# Designing a minibinder against an SIS domain-containing protein

A loop glutamate, offering both a negative charge and a backbone open to hydrogen bonding, marked the site on this target, an SIS domain-containing protein from a BD1-7 clade bacterium. All structures and binding effects described here were computed, not measured.

Target sequence: MSIFENITRFFDQQNATNSLLYEQQTPYVAEAANLITHCLSEGGKILALSPSDYDVAANYLVHHLVHSRYIERPGLPAMQLNGKSHGTLIQALTTLANAGDVVIVFADQTATSELPPLIASALESQLRIIVVCSCPDDVRDAIVPPEHVVVNINSTATDHTLQQLLIAQLLAQLTEQSLFGINL

Starting binder: SAEQEALLARMQALGRRFQRRLAEVRAAGGPDVEERLARVRRRYYRRFKRIMALYKAVSERLRQ

A model of the two together, with the target as the first chain:
């Protein structure tokens, strides 16, 4: 297979994934953006984390909320929670979160055994919860209660990093638009 | 709620005016342009904070 055929395949796969996100996940992305906007408008903060080795999307989201990249505007309160274990992340969450804050979780796996204790801790802390993961839509309610949001990245790839980054960038842009009315 | 949506619309209009004002100050230029930009930032950042405080007050009423 030629390098050009491999390039074409890569973009075809990405385009198919993007089409599924647009067709199936737009309402949930909008809900996630609304949770973030509501939280920040009330003076809350955004807590971003990944219970995996890859935390690039959490880092990207926090950076773009705290530091304006495209326009001048006030910094928005966000922080990344670091840790590779449930205990470390739960300790950070219970220590740093306040009621009304939003926690966003970038997970590579659907409904892992690691996710339920973290979700339970976030609920106990009275947080709003956004989960970005690959999951069948019919198990969405098993991941979080209805007041919270799951964004299903619907990737067939074994590495969901690009789709997680796409969602992180989109949420940052939607939040900026909702708060400051800027279209780039 | 309709009140919160109206407050967000006010935030958005303020945000668009802020960008226009920054662009006007930059275009005018001059030896004190950085000082003038800093004053515009302080004025608009206070206005954003005021609208957010109103939004928070509405949210607190709605929780009752």
């Amino acid at each position: 297979m030629s390098i050009f055929e491999n390039i074409t395949r890569f973009f075809d796969q990405q385009n198919a994934t993007n089409s599924l996100l647009y067709e199936q996940q737009t309402p949930y992305v909008a809900e996630a953006a609304n949770l973030i906007t509501h939280c920040l408008s009330e003076g809350g903060k955004i807590l971003a984390l990944s219970p995996s080795d890859y935390d690039v999307a959490a880092n990207y989201l926090v950076h773009h909320l705290v530091h304006s990249r495209y326009i001048e505007r006030p910094g928005l309160p966000a922080m990344q929670l670091n840790g590779k274990s449930h205990g470390t992340l739960i300790q950070a969450l219970t220590t740093l979160a306040n009621a009304g804050d939003v926690v966003i979780v970038f997970a590579d796996q659907t409904a892992t055994s690691e996710l339920p204790p973290l979700i339970a801790s976030a609920l106990e802390s009275q947080l709003r919860i956004i989960v970005v993961c690959s999951c069948p839509d019919d198990v969405r309610d098993a991941i979080v209660p209805p007041e919270h949001v799951v964004v299903n990245i619907n990737s067939t790839a074994t590495d969901h990093t690009l789709q997680q980054l796409l969602i992180a960038q989109l949420l940052a842009q939607l939040t900026e638009q909702s708060l400051f009315g800027i279209n780039l | 709620s309709a009140e919160q949506e109206a407050l967000l619309a006010r935030m958005q209009a303020l945000g668009r005016r802020f960008q226009r004002r920054l662009a006007e100050v930059r275009a005018a230029g001059g030896p004190d342009v950085e000082e003038r930009l800093a004053r515009v930032r302080r004025r608009y950042y206070r206005r954003f904070k005021r609208i957010m405080a109103l939004y928070k007050a509405v949210s607190e009423r709605l929780r009752q």

That glutamate was Glu72. The binder's first helix ran past target Leu179 toward it, and the second ran back past target Pro74 to Glu42. This starting design served as the current lead.

1. M11F/V33A/Y44K was computed to be strongly unfavorable. Binder Met11, on the first helix, had rested against target Leu179, while Val33 and Tyr44, on the second, had no steady partners. The mutant could not be placed reliably, leaving the responsible edit unknown.

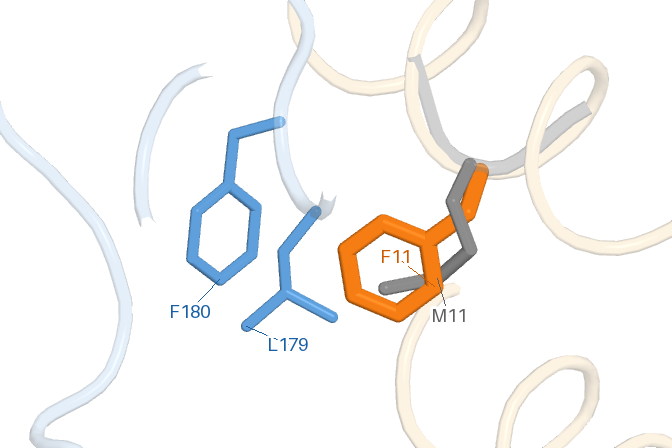
M11F is overlaid on the earlier pose, with the old side chain gray, the new one orange, and target Leu179 and Phe180 blue. These views use one predicted model apiece and draw its polar contacts as dashes; the description keeps to bonds found in a majority of the models.

2. Q4L/M11N/M52Q gave a predicted gain and became the current lead. Binder Asn11 and Gln52 hydrogen-bonded to the backbones of target Leu179 and Leu40, respectively, and Gln52 also met target Gly43. Binder position 4 still only grazed target His38, and binder Tyr45 left target Arg73. Amides can donate hydrogen bonds that methionine cannot, a plausible benefit, though no edit was isolated.

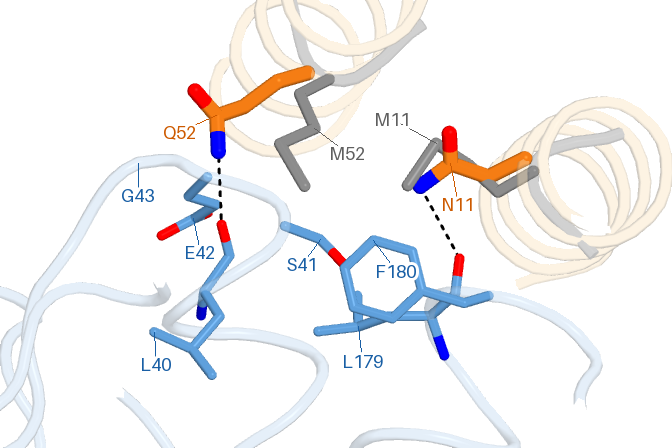
M52Q and M11N appear with target Leu40, Gly43 and Leu179.

3. With R26Y/R41Q/Y55L, the modelled interface deteriorated sharply. Binder Arg26 and Arg41 had formed salt bridges with target Glu72, and binder Tyr55 had hydrogen-bonded to target His38. Removing the positive charges and that hydroxyl together may explain why no dependable arrangement emerged.

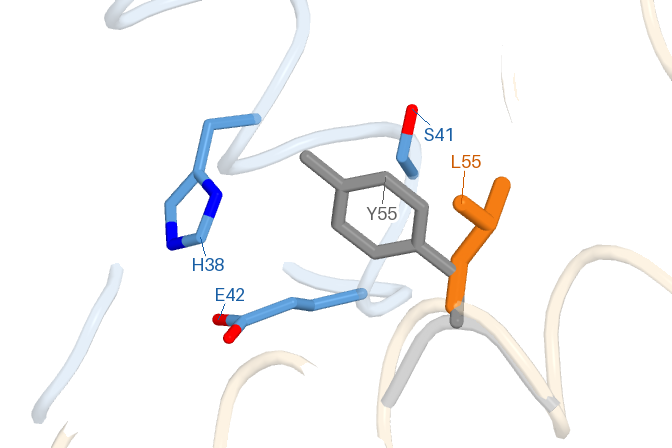
Y55L is overlaid on the earlier pose beside target His38, Ser41 and Glu42.

4. L14N was expected to help and was carried forward. Neither leucine nor asparagine at this first-helix position made steady contact with the target, and binder Asn11 lost its hydrogen bond to target Leu179. The contacts did not explain the gain.

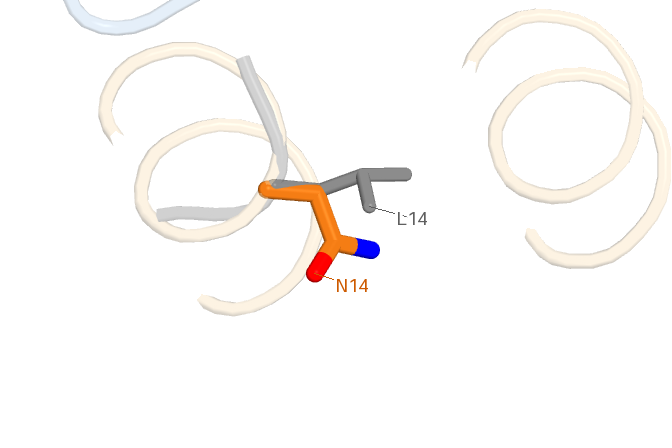
L14N is shown with no target residue close enough to draw.

5. R50A left predicted binding about the same and was not kept. This second-helix position had no steady target partner before or after, consistent with its long, charged side chain being dispensable.

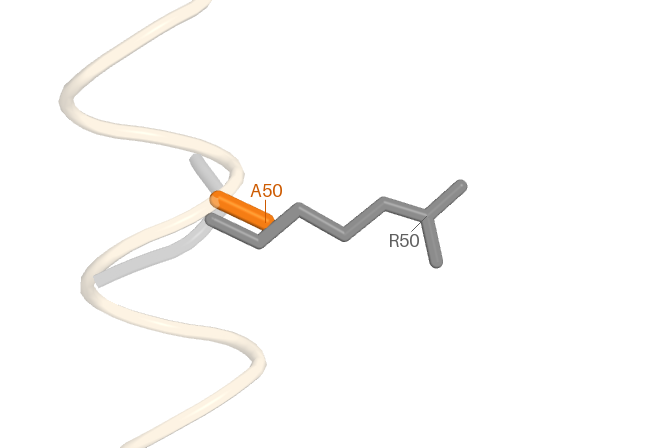
R50A appears with no target residue in drawing range.

6. Q12N produced a large predicted loss. Binder Gln12 had lain against target Ser178 and hydrogen-bonded to its backbone. Asn12 kept that bond and added one to target Gln177, while binder Asn11 regained its own. However, the close fit against Ser178 disappeared, as did that of binder Arg41 and Phe48 against target Glu72 and Pro74. The shorter side chain may have shifted the binder, at a cost the extra bonds could not repay.

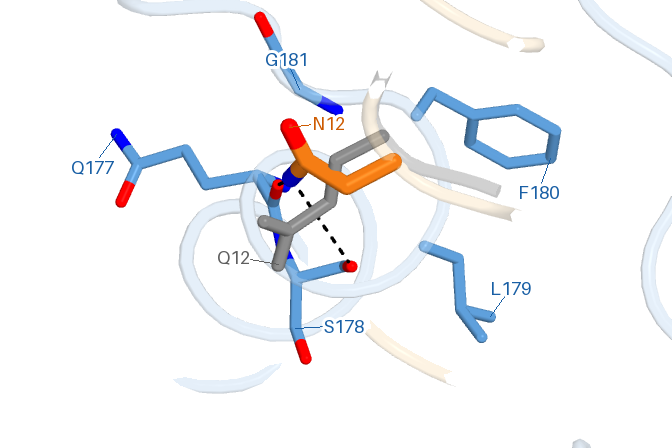
Q12N is shown with target Gln177, Ser178 and Gly181.

7. The Q19Y/R41L/Q52I mutant was far less likely to bind, by the model, and had no credible placement. Binder Gln19 and Gln52 had hydrogen-bonded to the backbones of target Glu72 and Leu40, and binder Arg41 had paired with Glu72's charge. Leucine and isoleucine cannot supply such polar interactions, and tyrosine may have been too bulky.

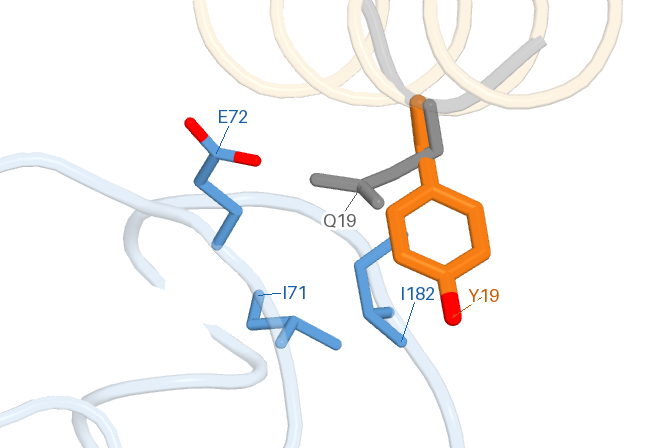
Q19Y is overlaid on the earlier pose near target Ile71, Glu72 and Ile182.

8. F48E/Q52H/R63K was expected to hurt badly. Binder Phe48 had nestled against target Pro74 and Phe180, nonpolar surroundings probably ill suited to glutamate. Histidine may have missed binder Gln52's backbone bond, while lysine retained the charge that binder Arg63 had offered target Glu42. Without a trustworthy structure, these remained inferences.

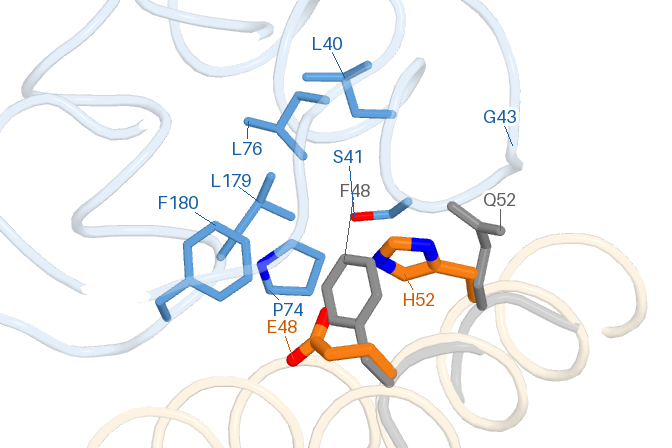
Q52H and F48E are overlaid on the earlier pose near target Leu40, Pro74 and Phe180.

9. With N11F/F18R/R43E, the modelled interface improved, and this mutant became the current lead. Where binder Asn11 had grazed target Leu179, Phe11 settled against both it and Ser41. Binder Phe18 had only brushed target Glu72, whereas Arg18 hydrogen-bonded to its backbone and lay along target Arg73. Binder position 43 still lacked a steady partner, and some packing against target Thr37, Glu72 and Pro74 was lost. Phe11 had also appeared in the first mutant, suggesting that the loss there reflected its companion edits or surroundings.

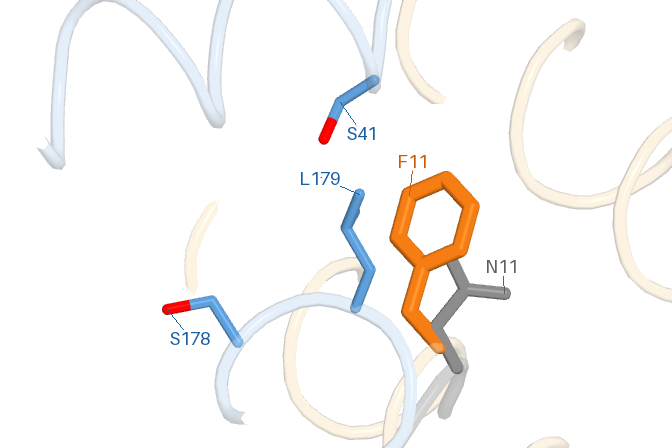
N11F is shown with target Ser41, Ser178 and Leu179.

10. Q19S/F48L/Y55E was computed to be highly unfavorable, with no convincing complex. Binder Gln19 had by now only skimmed the target, but Phe48 had met target Phe180, and Tyr55 had covered target His38, Ser41 and Glu42. Both rings were removed, and the new glutamate may have repelled Glu42.

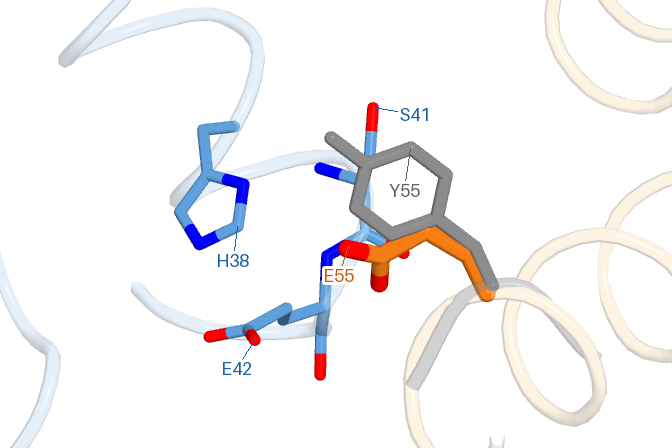
Y55E is overlaid on the earlier pose beside target His38, Ser41 and Glu42.

11. For Q12M/K56N/S59R, the predicted loss was large and the binder's position uncertain. Methionine could not reproduce binder Gln12's hydrogen bond to target Ser178. Binder Lys56 and Ser59 had flanked target Glu42, the serine hydrogen-bonding to it, and arginine may have been too large there despite its complementary charge.

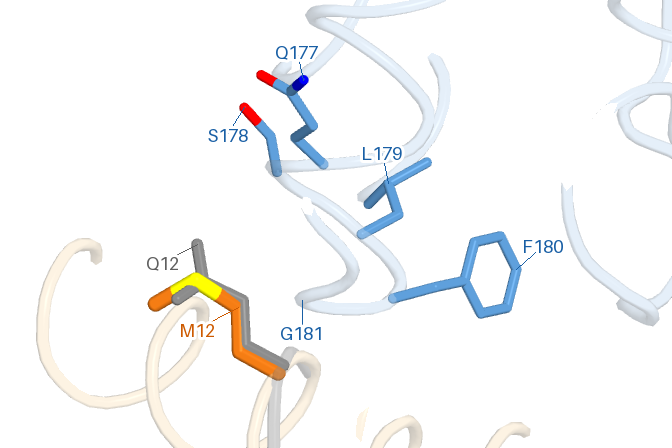
Q12M is overlaid on the earlier pose near target Ser178 and Gly181.

12. L54Q/Y55M/K56R made binding much less likely, by the model. Binder Leu54 had no steady partner, and arginine preserved binder Lys56's charge beside target Glu42. Suspicion therefore fell on losing binder Tyr55's ring and its bond to target His38, though no reliable structure supported this.

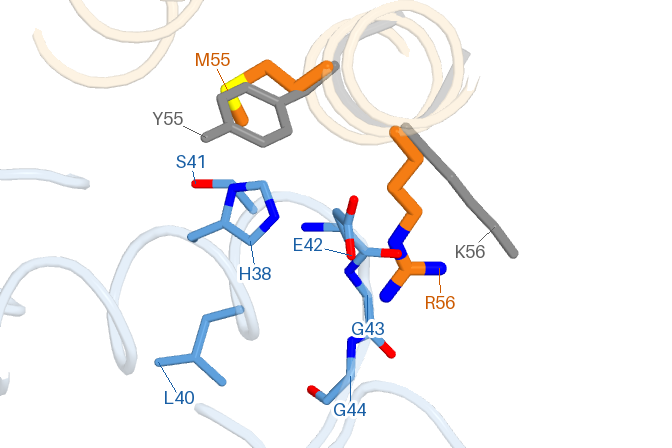
Y55M and K56R are overlaid on the earlier pose beside target His38, Ser41 and Glu42.

13. Under F11Q/R16F/L22Q, the modelled interface deteriorated severely, leaving no clear placement. Binder Phe11 and Leu22 had pressed against target Leu179 and Glu72, respectively, and binder Arg16 had hydrogen-bonded to the backbone of target Gly181. Each edit reversed a side chain's polarity, so any could have contributed.

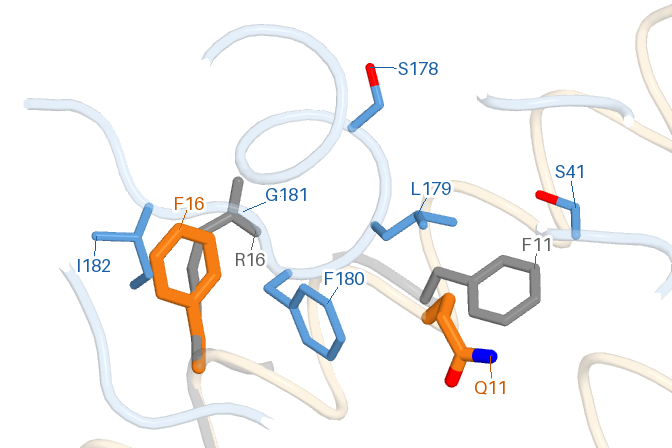
F11Q and R16F are overlaid on the earlier pose near target Ser41, Leu179 and Gly181.

14. F11L/L22I/S59G was computed to be unfavorable. Binder Leu11 reached target Ser41 but no longer Leu179, binder Ile22 stayed against target Glu72, and Gly59 lacked the hydroxyl that had bonded to target Glu42. Binder Arg18 traded its backbone bond with Glu72 for a salt bridge and met target Pro74, while binder Gln19 closed on Glu72. These additions apparently did not offset the losses.

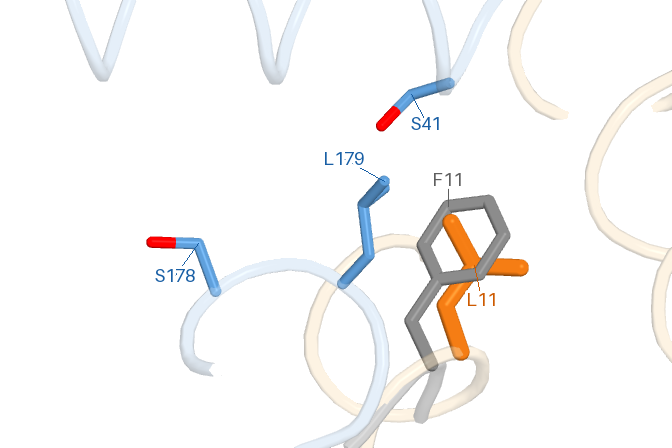
F11L appears with target Ser41, Ser178 and Leu179.

15. R16S/L22N/F48Y was expected to hurt greatly, and the complex could not be modelled with confidence. Serine was probably too short to replace binder Arg16 at target Gly181, and asparagine offered less nonpolar surface than binder Leu22 had presented to target Glu72. Binder Tyr48 may also have buried a hydroxyl beside target Phe180.

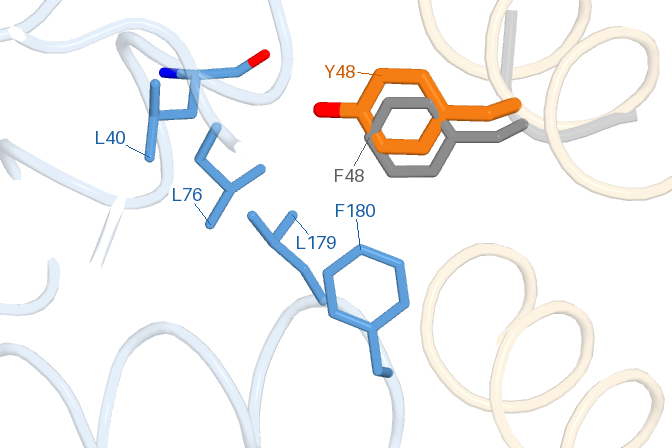
F48Y is overlaid on the earlier pose near target Leu40, Leu76, Leu179 and Phe180.

The best design was mutant 9, carrying Q4L/M11F/L14N/F18R/R43E/M52Q relative to the start. Its interface was confidently modelled, and its predicted gain over the starting binder was large.

Final binder: SAELEALLARFQANGRRRQRRLAEVRAAGGPDVEERLARVRREYYRRFKRIQALYKAVSERLRQ

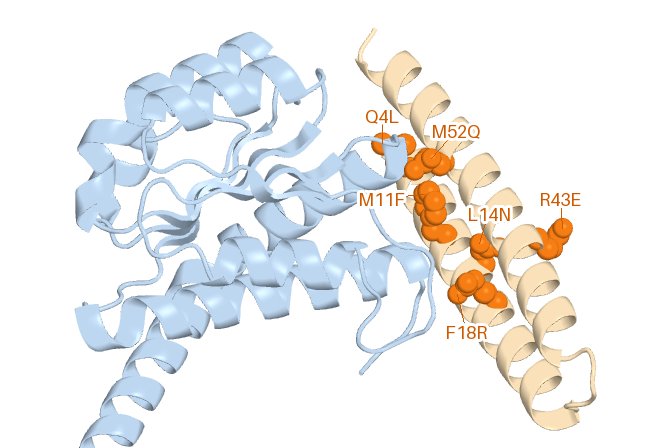
The final complex shows the target in pale blue and the binder in pale orange, with side chains that differ from the start as orange spheres.

The predictions favored a binder that surrounded target Glu72 with arginines at positions 18, 26 and 41, supported by Leu22, and met target Glu42 with Lys56, a small hydrogen-bonding Ser59 and Arg63. They favored aromatic rings at binder positions 11, 48 and 55, against target Leu179, Phe180 and His38, respectively. Long polar side chains, binder Gln12, Arg16 and Gln52, reached the target backbone, while binder Asn14 was preferred for no evident reason.

The clearest change to avoid, by the model, was shortening binder Gln12. Evidence from combined edits also argued against replacing binder Phe48 or Tyr55, removing positive charge around target Glu72, or giving up binder Ser59's hydrogen bond.